# Design review: a minibinder for an Alcaligenaceae endopeptidase

The target is an endopeptidase from Alcaligenaceae, possibly a single domain of it.

Target sequence: MTSGHDPLDLLGQERTEAEKAEEERLAREREKSDLCVVMGSKEGRRVVWRLLEQAGIHRISFVPGDPLATAFNEGQRNLGLKLQADVEAASQKRFIDMMREAQEQKERDEQRNADRRNRSAE

Starting binder: MDEKREELQEKAIKLLVEGFKKYKKVKKEPGFENFKSPEYLAFDPEKLKKLDDEDILIWIKFRLQNALSFGDEVLKKILKEFEEVEEELLK

A model of the two together, with the target as the first chain:
């Protein structure tokens, strides 16, 4: 059985299935490498964490009585969860670093707020 | 202590699987067929064995919070139970 490939195409412009698969593999490896670079710094991890938080990866998407708003929230979360999965696959170590750093920042913020409340209550 | 941690990890993994099943059920609703969120939450338990004790606790807690975002009341109970065990392990 012959594919759609034209054996008389002397310019060789048609891509084979093997060439398409190799291009896809190289693109996936490049994407993974780029994510490793982004996750390699605290600044990169902060940017990724901010995007995940804004997407609502830990928030309920359901809005009672409003299926359009629910679908919108699910779309945002779906993209955020994709980013989360890609980053974890690129570097599990840096992914955990990001989570630790986010928790530490949350604890610092909570301490600052507690200190302000104590001063106001005096 | 190692036996308690392993029991917690196993329980947390089982509950992540249950949350994932429940999310798949919700995703069957009209209009949500193309969301890949359940796919993105899949994980390989063998990769967890590479993490040291502190890192695995961080990872489990993060993933339980992911699962909680689907509004599952059973997962809320598990998160509370995990937090109690985590607090004990870190004393």
């Amino acid at each position: 059985m012959t594919s759609g490939h034209d054996p008389l195409d002397l310019l060789g412009q048609e891509r084979t299935e093997a060439e398409k698969a190799e291009e896809e593999r190289l693109a996936r490896e490049r994407e993974k490498s780029d994510l490793c670079v982004v996750m390699g710094s605290k600044e990169g991890r902060r940017v990724v964490w901010r995007l995940l938080e804004q997407a609502g990866i830990h928030r309920i998407s359901f809005v009672p009585g409003d299926p359009l708003a629910t679908a919108f929230n699910e779309g945002q979360r779906n993209l955020g969860l994709k980013l989360q999965a890609d980053v974890e696959a690129a570097s599990q170590k840096r992914f955990i670093d990001m989570m630790r750093e986010a928790q530490e920042q949350k604890e610092r913020d909570e301490q600052r707020n507690a200190d302000r409340r104590n001063r106001s209550a005096e | 202590m190692d036996e308690k941690r392993e029991e917690l990890q196993e329980k947390a993994i089982k509950l992540l699987v249950e949350g994932f099943k429940k999310y798949k059920k919700v995703k069957k609703e009209p209009g949500f067929e193309n969301f890949k969120s359940p796919e993105y939450l899949a994980f390989d338990p063998e990769k967890l064995k590479k993490l040291d004790d502190e890192d695995i606790l961080i990872w489990i807690k993060f993933r339980l919070q992911n699962a909680l975002s689907f509004g599952d009341e059973v997962l809320k109970k598990i998160l509370k139970e995990f937090e109690e065990v985590e607090e004990e392990l870190l004393k």

All structures and binding effects described here are computed predictions, not measurements.

## Round 1: F62N

Binder F62, on helix 4, lies against target W49, I57, H58, Q84, F95 and M99. Replacing it with asparagine is predicted to strengthen binding greatly, and this becomes the template. N62 hydrogen-bonds to target H58 and Q84 while still touching M99. Despite its hydrophobic lining, the site apparently prefers a small amide that can satisfy those polar groups.

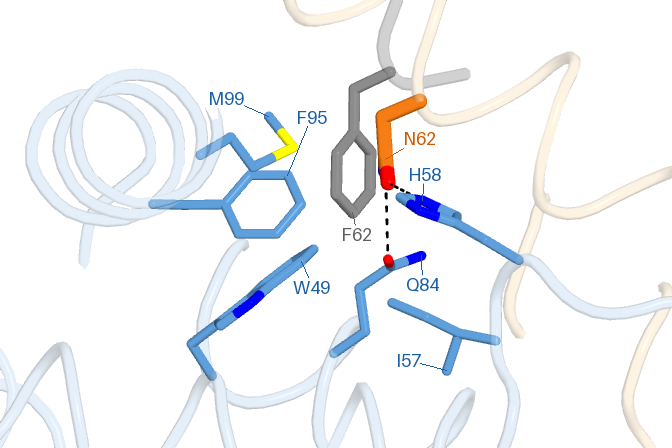
F62N beside target H58, Q84 and M99, with the old side chain gray, the new one orange and target residues blue. Only one of the repeated predictions is pictured each time, with dashes for its possible hydrogen bonds; the description keeps to bonds found in a majority of the models.

## Round 2: K36D and F70M

Binder K36 hydrogen-bonds to target N78 through its backbone, and F70 rests on the target's F62. The pair ranks far lower and is dropped. D36 touches target N78 and L81 without that bond, while M70 only grazes the target. Either loss could be responsible.

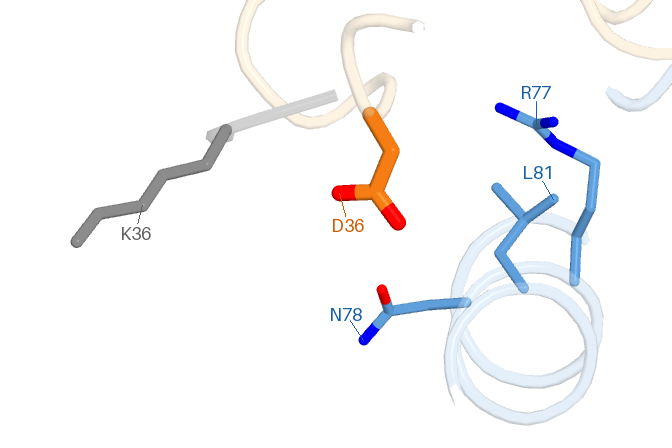
K36D near target N78 and L81, with the old binder overlaid on the new pose.

## Round 3: R63E and N66M

On helix 4, R63 forms a salt bridge with target E88, and N66 hydrogen-bonds to target I57, R77 and Q84. Together the mutations are expected to hurt badly, so the template stands. The variant cannot be placed reliably. Plausibly, glutamate repels E88 and methionine cannot replace the amide's hydrogen bonds.

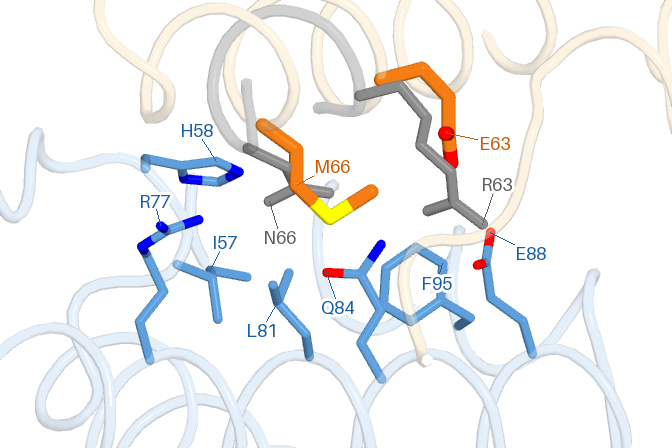
R63E and N66M with target I57, R77, Q84 and E88.

## Round 4: S37D and L68P

Binder S37, on helix 2, hydrogen-bonds to target N78, while L68 only brushes target R59, I60 and R77. This variant ranks far lower and is discarded. Its position on the target is uncertain. Proline may distort the end of helix 4, or aspartate may disturb the N78 contact.

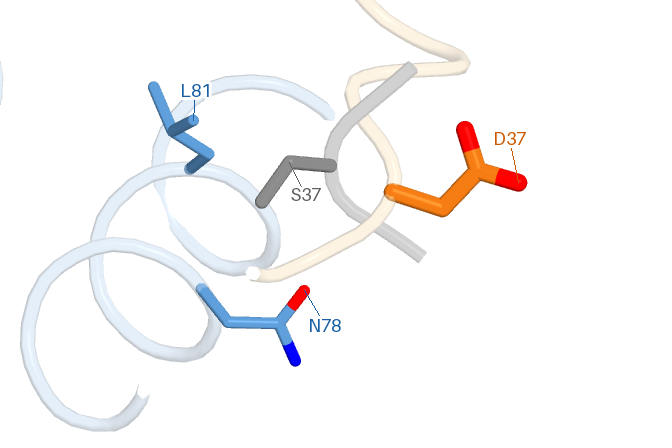
S37D near target N78 and L81, with the variant overlaid on the earlier pose.

## Round 5: P30K, Q65K and S69A

Binder P30 has no stable contact, Q65 leans on target H58, and S69 pairs its backbone with target S61 and F62 while touching R77. The combination is expected to help and becomes the template. K30 reaches target F62, and K65 and A69 preserve the earlier contacts. Binder Y23 gains a hydrogen bond to target R77, and F70 meets target E74. The broader interface may explain the gain, though no single mutation can be credited.

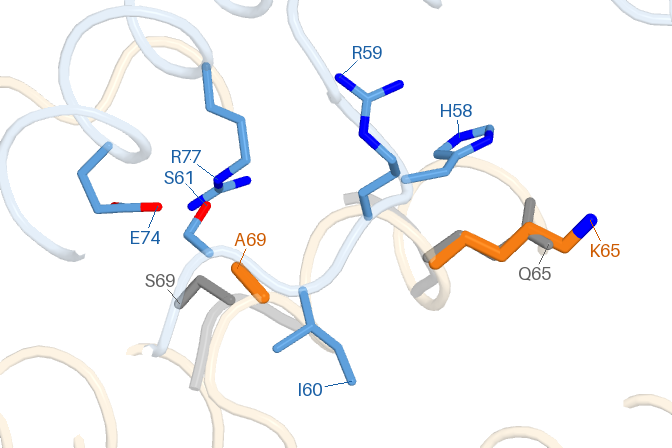
S69A and Q65K beside target H58, S61 and R77.

## Round 6: S37H

In this template, S37 makes only light contact with target N78. Histidine is predicted to weaken binding, so serine stays. H37 lies against target L81 instead, and its larger ring may fit poorly where helix 2 approaches the target.

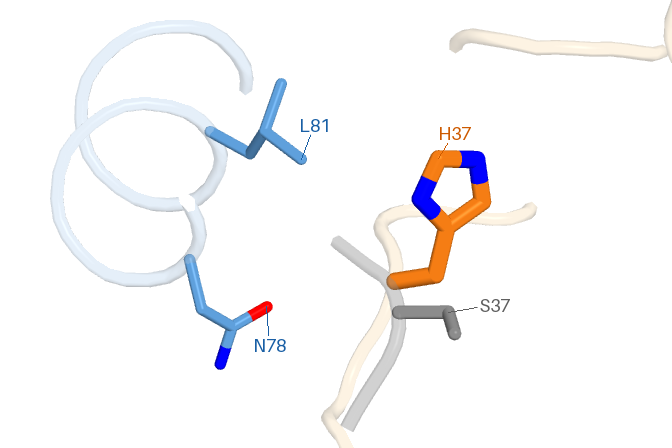
S37H with target N78 and L81.

## Round 7: F32A and F70Y

Binder loop residue F32 covers target T70, A71 and E74, while F70 touches target F62 and E74. The variant ranks much lower and is set aside. Y70 keeps its contacts and adds hydrogen bonds to target E74 and R77, but A32 hardly reaches E74. Losing the F32 ring is the likelier cause, although a cost from tyrosine cannot be excluded.

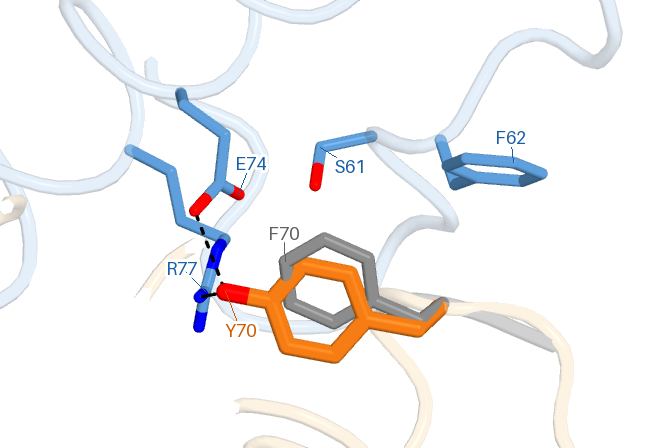
F70Y with target F62, E74 and R77.

## Round 8: K65H and F70M

Binder K65 rests on target H58, and F70 on target F62 and E74. Predicted binding is essentially unchanged, and the template is retained. Both replacements keep those contacts, suggesting some tolerance here. This also casts suspicion on K36D in round 2, though that template differed.

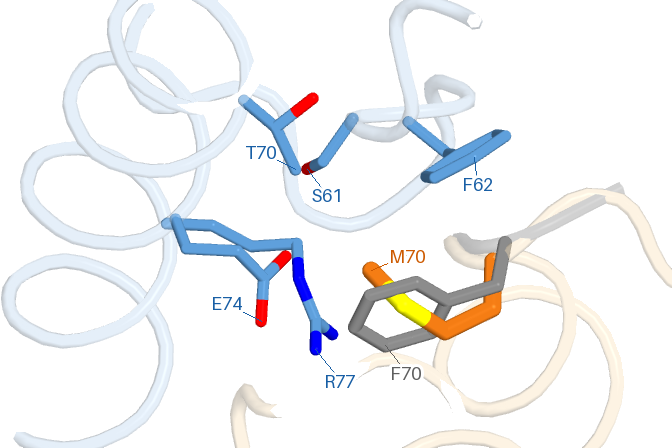
F70M with target F62, E74 and R77.

## Round 9: E39P and L48F

E39, in binder helix 2, touches target L81, and L48, in helix 3, skims target Q92. These mutations are expected to hurt severely and are not kept. F48 makes fuller contact with Q92, but P39 loses L81. Proline may disrupt helix 2, though the larger residue at 48 could also contribute.

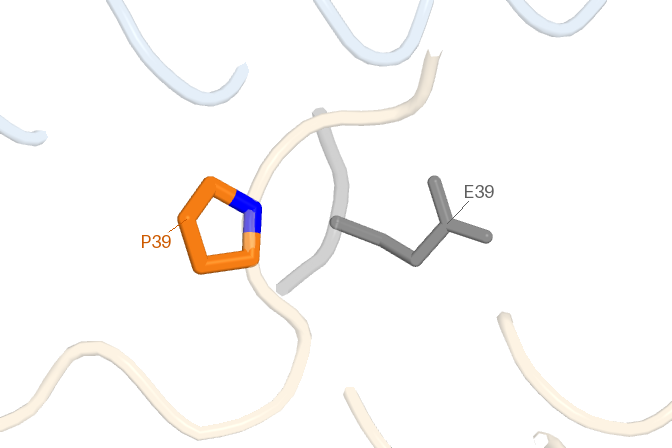
E39P, with the old binder overlaid on the new pose and no target residue close enough to draw.

## Round 10: L57A and W59Y

On helix 4, L57 makes no lasting target contact, while W59 hydrogen-bonds to target E88 and lies against F95 and I96. The pair ranks higher and becomes the template. Y59 keeps the E88 bond and F95 contact but leaves I96, and A57 stays out of the interface. Binder E54 gains a salt bridge to target R100. The smaller side chains may let the helix settle better, but their effects are not separated.

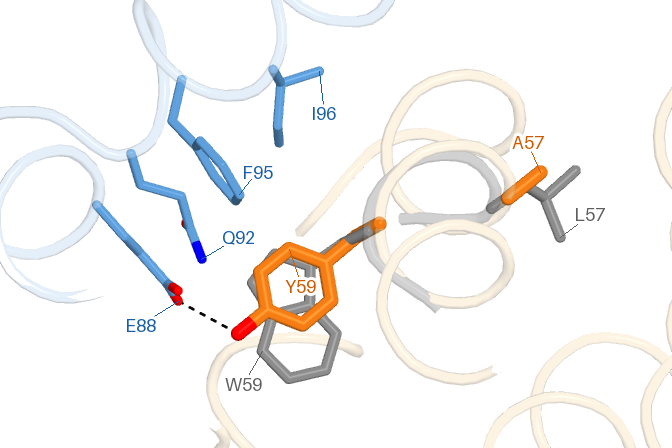
W59Y and L57A with target E88, F95 and I96.

## Round 11: R63W and L68E

Binder R63 pairs with target E88, and L68 lightly touches target I60. A large loss of binding is predicted, so neither mutation is adopted. Neither new residue holds a target contact, and binder S37 and L41 lose their contacts with target N78 and L81. The missing salt bridge is a likely contributor.

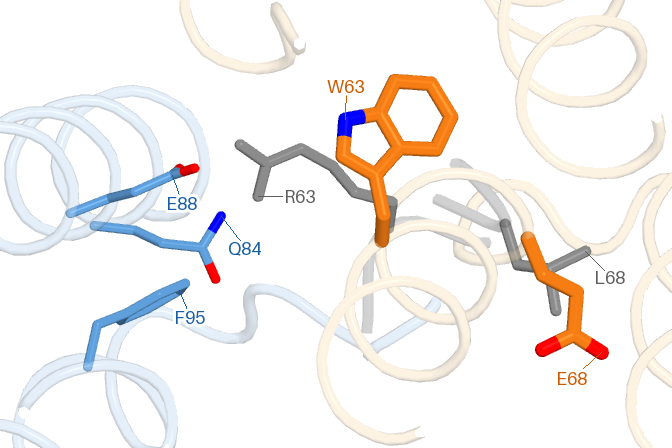
R63W and L68E with target Q84, E88 and F95.

## Round 12: N66Y and A69I

Binder N66 hydrogen-bonds to target I57, H58, R77 and Q84, while A69 pairs with the backbone of target S61 and F62. The variant ranks far below the template and is dropped. The binder shifts: Y66 bonds only to R77, and I69 lies against target H58, R59 and I60 without the backbone pairing. The added bulk probably prevents the original close fit.

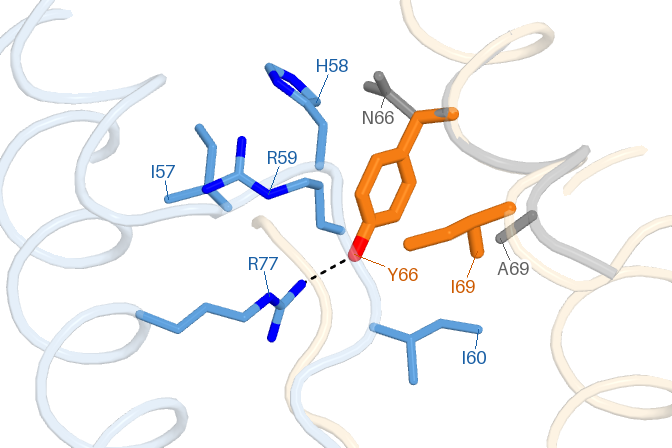
N66Y and A69I near target H58, I60 and R77, with the old binder overlaid on the new pose.

## Round 13: F35N

Binder loop residue F35 lies across target E74, G75 and N78. Asparagine makes little difference to the ranking, and the template stays. N35 touches only N78, so the ring's other contacts appear dispensable.

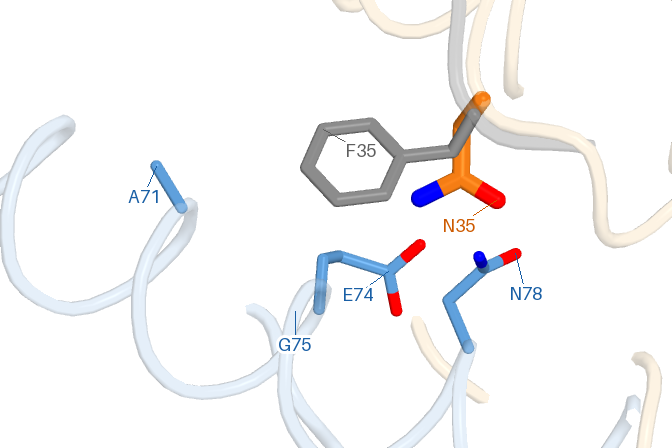
F35N with target E74, G75 and N78.

## Round 14: K65H and A69E

Binder K65 contacts target H58, and A69 touches target R77 alongside its backbone pairing. The mutations are predicted to weaken binding and are left behind. E69 keeps the pairing and forms a salt bridge with R77, but also approaches target E74, while H65 loosens its contact with H58. Since K65H was tolerated in round 8's pair, repulsion from E74 is the likelier explanation.

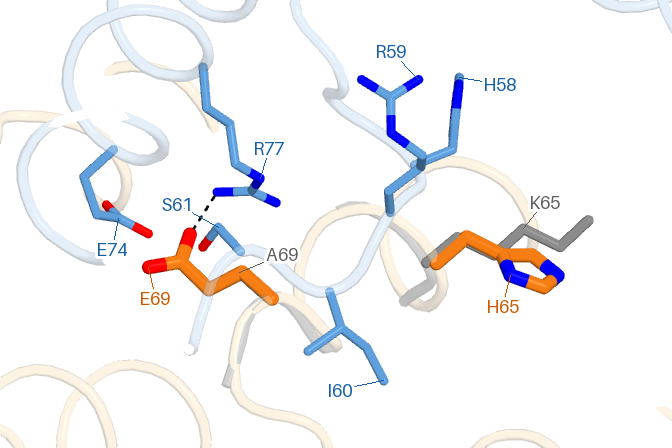
A69E and K65H with target H58, E74 and R77.

## Round 15: F32M and L51S

Binder F32 spans target T70, A71 and E74, and loop residue L51 rests on target I96. This pair is expected to hurt considerably and is discarded. M32 retains only T70, while S51 leaves I96 and just brushes target Q92. Reduced hydrophobic contact at either site could account for the drop.

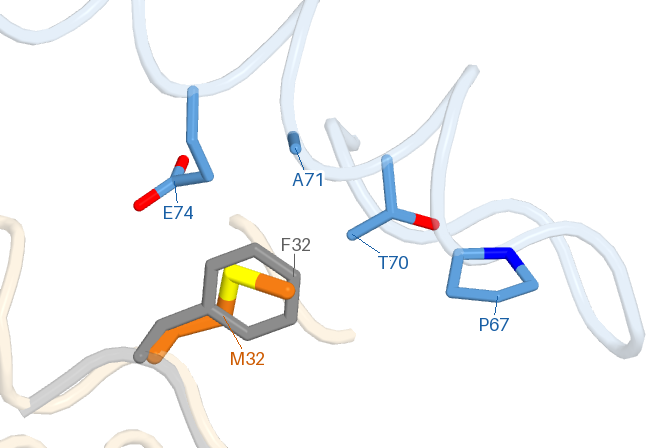
F32M with target T70, A71 and E74.

## Round 16: Y59H and R63V

Binder Y59 and R63 both engage target E88, and Y59 also touches target F95. The variant ranks much lower, leaving the template in place. H59 keeps the hydrogen bond but loses F95, V63 has no stable contact, and binder N66 loses its bond to target I57. Removing the salt bridge again seems costly, though histidine may share the blame.

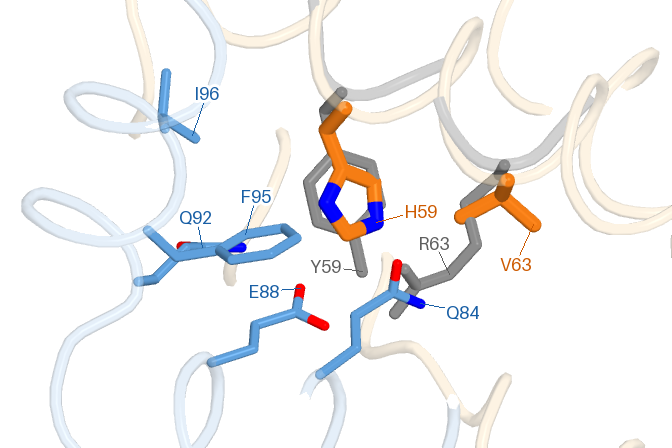
Y59H and R63V with target E88 and F95.

## The best design

The round 10 template is the best overall and ranks far above the start, with a confidently predicted interface. It carries P30K, L57A, W59Y, F62N, Q65K and S69A.

Final binder: MDEKREELQEKAIKLLVEGFKKYKKVKKEKGFENFKSPEYLAFDPEKLKKLDDEDIAIYIKNRLKNALAFGDEVLKKILKEFEEVEEELLK

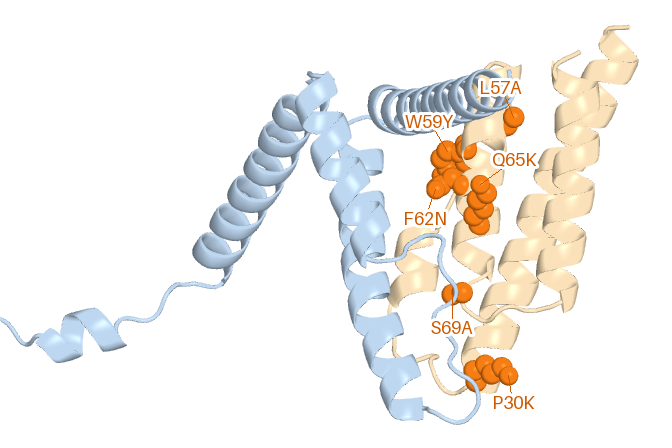
The final complex, with the target pale blue, the binder pale orange and side chains that differ from the start as orange spheres.

## What this target wants

The predictions favor a polar core on binder helix 4: compact amides at 62 and 66 for target H58 and Q84, with tyrosine at 59 and arginine at 63 for target E88. N62 has the clearest support, because it was introduced alone. Every variant lacking R63 or N66 ranks far lower, but each carries another mutation.

Around that core, they favor an aromatic ring at binder 32 over target T70, A71 and E74, and small residues at 37 and 69, where the binder backbone meets the target. The best design also covers target I96 with hydrophobic L51 and I58, and pairs acidic E54 and D55 with target R100. Binder positions 35, 65 and 70 appear more forgiving.

The predictions argue against bulk at binder 37, 66 or 69, acids at 36, 63 or 69, and proline within the interface helices, although most of this evidence comes from paired mutations.